The target is a four-helix bundle protein from Clostridiaceae, possibly one domain of a larger protein, and the binder is a nanobody.

Target sequence: MVIEKRVTDFDSLFPEDVNQYYDIANKFLNLSTEDHLTAFQISKKAWVLSDRWANIAANAGKLALKEKFNKTDLKDYCYRKYRQMQYIHEFTRMLWNKGEQESREKRIGM

Starting nanobody: QVQLVESGGGLVQAGGSLRLSCAASGSTISDSFMGWYRQAPGKQRELVAAILGDLGTNYADSVKGRFTLSRDNAKNTVYLQMNSLKPEDTAVYYCNVFSGGFYWGQGTQVTVSS

Modelled complex:
């Protein structure tokens, strides 16, 4: 399944970060929960992007004043992106941790 | 302060159905990602289903086609409809939400007898 990128008033302010957001979301929605290596790769990207969205959100007030957007609306938009990446990060981290433990158990049981 | 309360667990025979509920307070779920996890005795907590707002839902491979996650924003509640239950589905089921941190409910027991 592929998620089509949505066009909104705020997406155009962050085109590269929005592209990464949809890329990560698409990969998560199509992830097999047994594919622990892919889960690790998604988790790393989601963590990095969540950090970027946290920084963008911290500066959203200044940007809203500069671009004449509603400050609350822009902050809410940015925090939503942050929260969504944190969810994907945590879910995929749990899948990866399960895979690491299974691999360790197999090596020990050899 | 976010609080999550799971309900709807119980004892059911294999092949049966249950509907779990996760009612949230202190946070509005329409803006949040929420998920269901489960933990069987002696095993790690595992992802069952996650809803990514309006983007879609992911399910663990072991429950695809049997479980359905849905959301009722008016009641600030998510549901997990569990059909064709198997003894392997026996676990404590937890919901979670991210709102400045991850919040977990106390869990609801699901027991599937053969």

The site is a largely hydrophobic helical surface that includes target Y21, F28, L29, Y87, F91 and M94, bordered by polar residues such as Q84 and K98 and by the loop from L31 to E34. Residues are numbered sequentially along each chain, without an antibody scheme.

All structures and binding outcomes here are computed, not measured. Each mutant is compared with the parent sequence, meaning the best design so far, and mutations are always in the nanobody.

## Mutant 1: L52E

L52, in CDR2, rests against target F28 and L29. Is the L52E mutant predicted to bind worse than the parent sequence?

Result: Yes, it is worse, and L52 stays. No reliable complex emerges, probably because a charged carboxylate is costly to bury against these hydrophobic side chains.

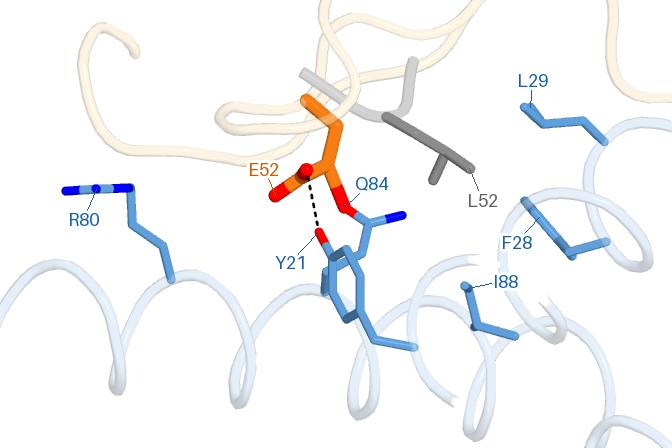
L52E near target F28, L29 and I88, with the old side chain gray, the new one orange and target residues blue. Each close-up shows one of several predicted models, with close polar atoms joined by dashes; the description keeps to bonds found in a majority of the models.

## Mutant 2: F33S

F33, in CDR1, lies against target Q84 and Y87. Should we expect F33S to keep, gain or lose binding?

Result: It is likely to gain binding, and becomes the parent sequence. Serine still touches Y87, and the nanobody shifts: its L52 reaches target A25, and its N58 hydrogen-bonds to the backbone of target L31. Removing the ring may let CDR2 settle more snugly.

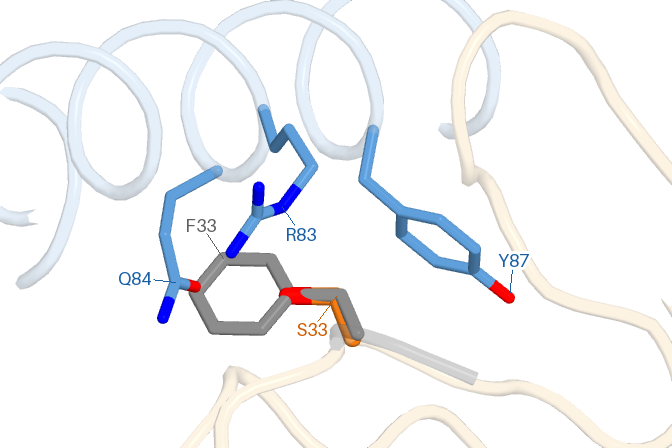
F33S with target R83, Q84 and Y87.

## Mutant 3: F102S

F102, in CDR3, contacts target Y87 and E90. What happens to predicted affinity with F102S?

Result: It falls, so F102 stays. Serine makes no lasting contact, and neighboring contacts rearrange. It is probably too short to cover Y87 as the ring does.

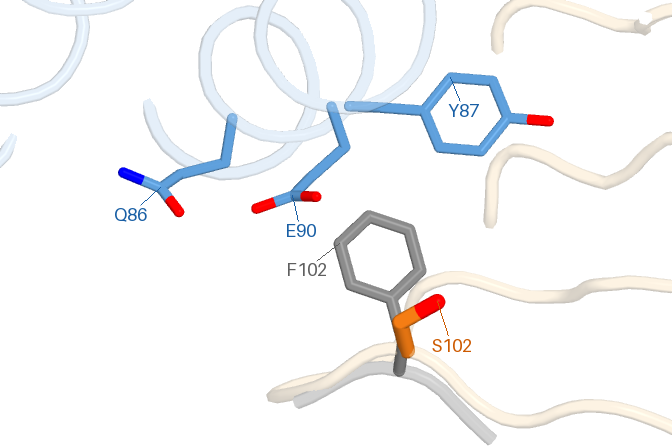
F102S with target Q86, Y87 and E90.

## Mutant 4: F98P

F98, also in CDR3, leans on target Y82, R83 and Q86. Does F98P improve modelled binding over the parent sequence?

Result: Yes, and this mutant is the new parent sequence. The nanobody shifts again, placing proline against target Y87 and F91 and its own V97 against Y87, although hydrogen bonds to Y87 are lost. A compact, rigid ring seems to suit these aromatic side chains.

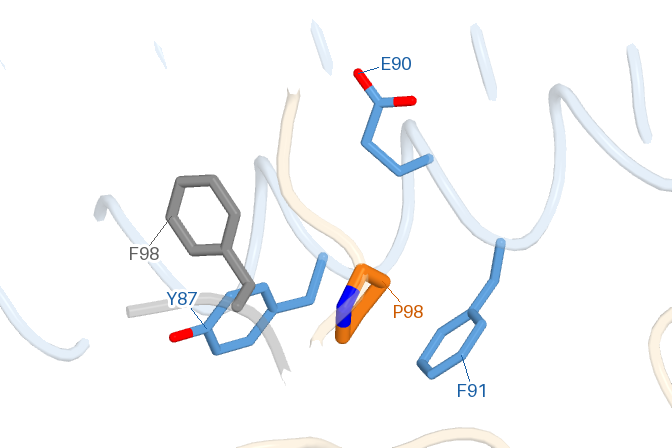
F98P with target Y87, E90 and F91, the old binder laid onto the new pose.

## Mutant 5: D31Y and N58V

D31, in CDR1, forms a salt bridge with target R80. N58, in CDR2, touches target F28 and hydrogen-bonds to the backbone of F28 and L31. Is the D31Y/N58V mutant predicted to bind worse?

Result: Yes, far worse, and neither mutation is kept. Tyrosine only grazes target Q84, while valine still touches F28 but cannot form the side-chain hydrogen bonds. Either mutation could be responsible.

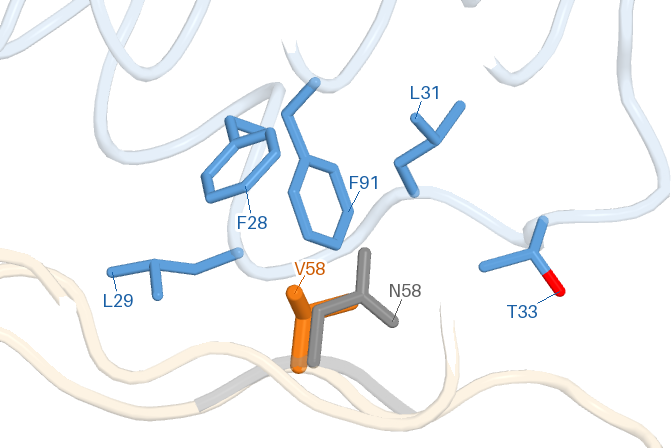
N58V with target F28, L29, L31 and T33.

## Mutant 6: L55I

L55, in CDR2, sits against target Y21 and Y22. Is L55I expected to keep, gain or lose binding?

Result: It is likely to lose a great deal, so L55 stays. Isoleucine holds Y21 but misses Y22, and the nanobody's S33 loses a hydrogen bond to target Q84. Both side chains are hydrophobic, so branching closer to the backbone probably spoils the fit.

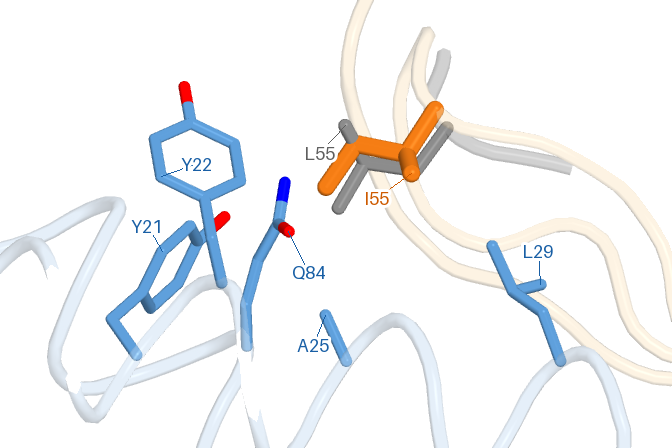
L55I with target Y21, Y22 and A25.

## Mutant 7: S33E

In the parent sequence, S33 hydrogen-bonds to target Q84 and touches Y87 and F91. How does predicted affinity respond to S33E?

Result: It falls, and S33 stays. Glutamate keeps a hydrogen bond to Q84 and adds a salt bridge to target R83, but leaves F91, while the nanobody's L55 and V97 lose contacts. The longer side chain may disturb more packing than its charge repays.

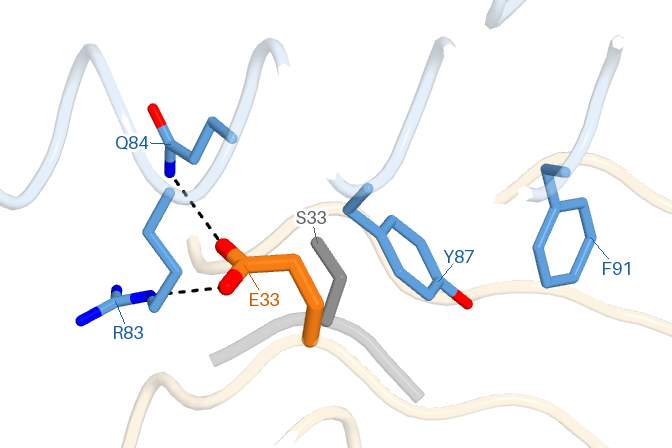
S33E with target R83, Q84, Y87 and F91.

## Mutant 8: N58Y and P98L

N58 bonds to the backbone of target F28 and L31, and P98 rests on target Y87 and F91. Do N58Y and P98L together improve modelled binding?

Result: No, it declines sharply, and both are dropped. Tyrosine touches F28, L31 and T33 without the backbone hydrogen bonds, and leucine trades F91 for Q86. Both changes could hurt, and this mutant cannot separate them.

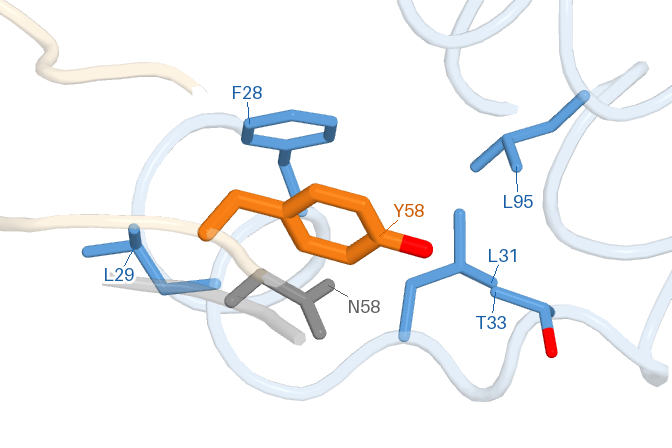
N58Y with target F28, L31 and T33.

## Mutant 9: S33F and P98Y

S33 and P98 both touch target Y87 and F91, and S33 also bonds to Q84. Is the S33F/P98Y mutant predicted to bind worse?

Result: Yes, far worse, so the parent sequence stands. The model finds no convincing placement. Large rings return to both positions where smaller residues helped, which suggests crowding.

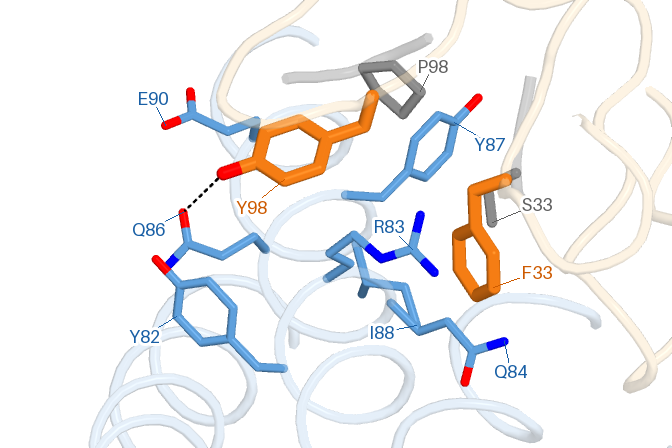
S33F and P98Y with target R83, Q84, Q86 and Y87.

## Mutant 10: D31Y

D31 pairs with target R80. Should D31Y alone be expected to keep, gain or lose binding?

Result: It is likely to lose heavily, and D31 stays. Tyrosine gives up the salt bridge and merely brushes Q84, while the nanobody's L52 and V97 lose contacts. The bulky ring may unsettle the fit. This mutation could account for mutant 5, leaving the effect of N58V unknown.

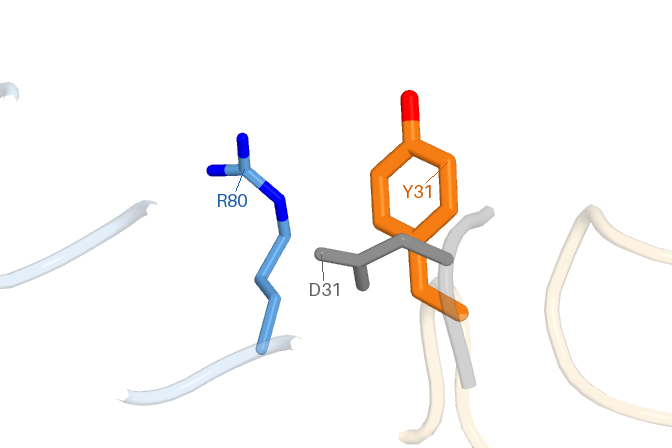
D31Y with target R80.

## Mutant 11: N58T

The amide of N58 bonds to the backbone of target F28 and L31. What does N58T do to predicted affinity?

Result: It falls steeply, so N58 stays. Threonine touches F28 and L29 and bonds to the backbone of L29 instead. A short hydroxyl side chain apparently cannot replace an amide that both donates and accepts hydrogen bonds at a longer reach.

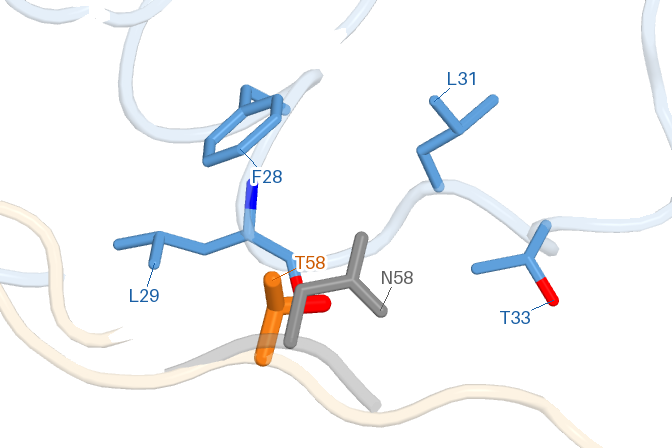
N58T with target F28, L29 and L31.

## Mutant 12: P98L

P98 nestles against target Y87 and F91. Does P98L alone improve modelled binding?

Result: No, it declines greatly, and P98 stays. No dependable complex is found. Hydrophobicity seems insufficient here, with proline's small size or backbone constraint probably needed. This mutation could also account for mutant 8.

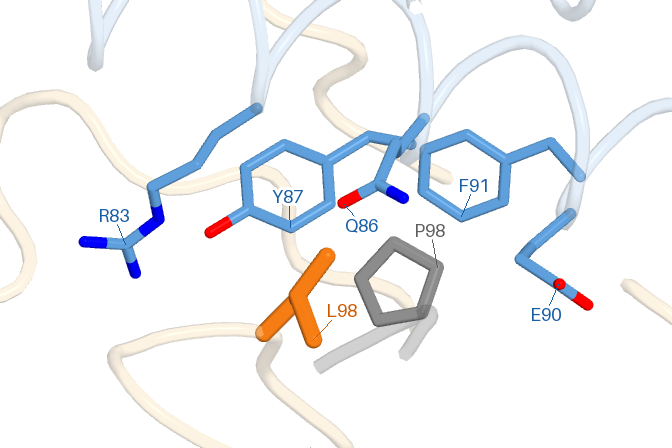
P98L with target Y87, E90 and F91, the variant laid onto the earlier design's pose.

## Mutant 13: D31I and Y59D

D31 pairs with target R80, while Y59, in CDR2, only skims target T33. Is the D31I/Y59D mutant predicted to bind worse?

Result: No, it is about equivalent, and the parent sequence is retained. Isoleucine has no stable contact, and aspartate still skims T33. Unless Y59D compensates, the salt bridge is dispensable, which suggests that D31Y suffers from something specific to tyrosine.

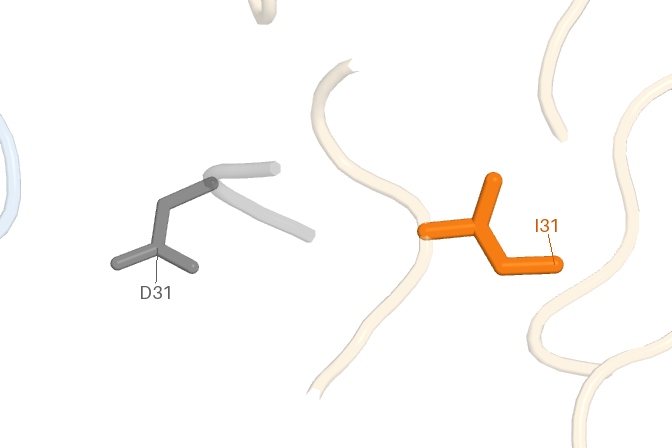
D31I, with the old binder laid onto the new pose and no target residue close enough to draw.

## Mutant 14: S33V

S33 bonds to target Q84 while touching Y87 and F91. Is S33V expected to keep, gain or lose binding?

Result: It is likely to lose much of it, so S33 stays. Valine touches Q84 and Y87 but has no hydroxyl for the hydrogen bond, and both it and the nanobody's P98 part from F91. Alongside phenylalanine and glutamate, this suggests a position that needs to be both small and polar.

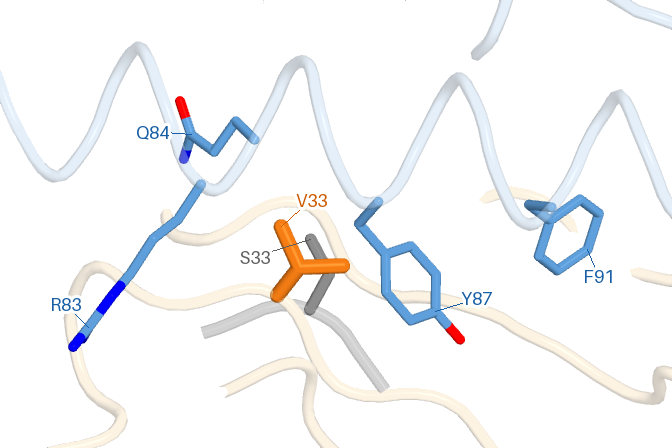
S33V with target Q84, Y87 and F91.

## Mutant 15: T57P and P98Y

T57, in CDR2, makes only glancing contact with target L29, and P98 rests on target Y87 and F91. What happens to predicted affinity with T57P and P98Y?

Result: It falls sharply, and neither is kept. The complex cannot be modelled with confidence. Tyrosine at 98 fits the pattern of larger residues faring poorly there, but proline might also distort CDR2.

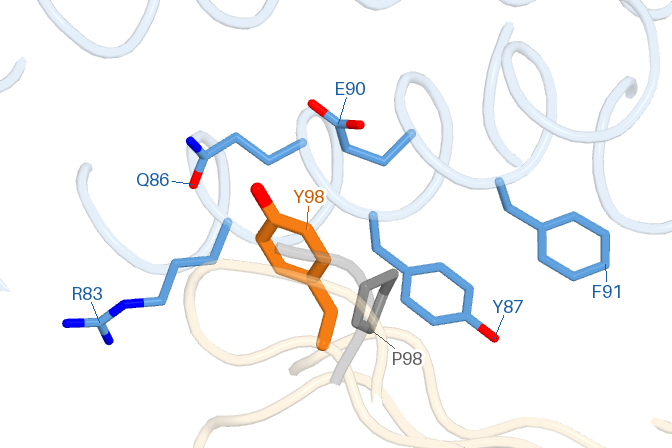
P98Y with target Q86, Y87 and F91.

## Mutant 16: S32I and T57S

S32, in CDR1, just brushes target Y87, as T57 does target L29. Do S32I and T57S together improve modelled binding?

Result: Yes, and both are carried forward. Isoleucine makes no consistent contact and serine still only brushes L29, while the nanobody's D31 loses packing against target R80 and its L52 against A25. The contacts do not explain the gain, and neither mutation can be credited alone.

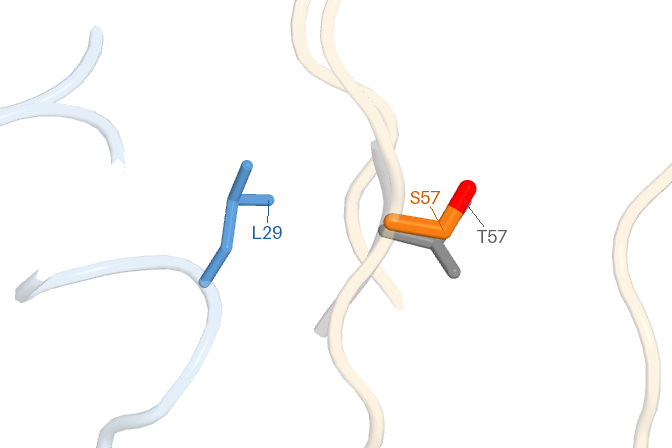
T57S with target L29.

## What the predictions favor

Mutant 16 is the best design overall, carrying S32I, F33S, T57S and F98P. It has a confidently modelled interface and is predicted to bind far better than the starting nanobody.

Final nanobody: QVQLVESGGGLVQAGGSLRLSCAASGSTISDISMGWYRQAPGKQRELVAAILGDLGSNYADSVKGRFTLSRDNAKNTVYLQMNSLKPEDTAVYYCNVPSGGFYWGQGTQVTVSS

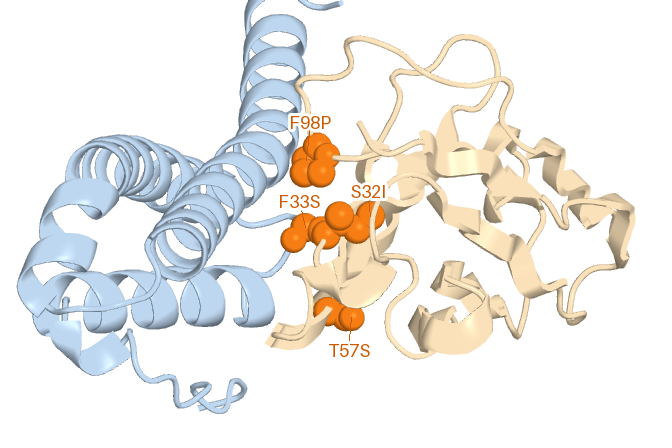
The final complex, with the target pale blue, the binder pale orange and side chains that differ from the start as orange spheres.

Around target Q84, Y87 and F91, the predictions favor compact residues: serine at nanobody position 33 to hydrogen-bond with Q84, and proline at 98 against the aromatic rings. They also favor V97 staying against Y87, a contact that many of the weaker mutants lose.

In CDR2, they favor leucine at 52 against target F28, L29 and I88, leucine at 55 against Y21 and Y22, and asparagine at 58 to bond with the backbone of F28 and L31. The framework completes the modelled interface, though these positions are never varied: Y37 and L47 cover target M94, F91 and L95, E46 pairs with K98, and D61 bonds to S32 and T33.

The predictions argue against larger residues at 33 or 98, a negative charge at 52, tyrosine at 31 and serine at 102. Even swaps that look conservative, such as L55I and N58T, are costly in the models, so this surface appears to reward exact shape as much as chemical class.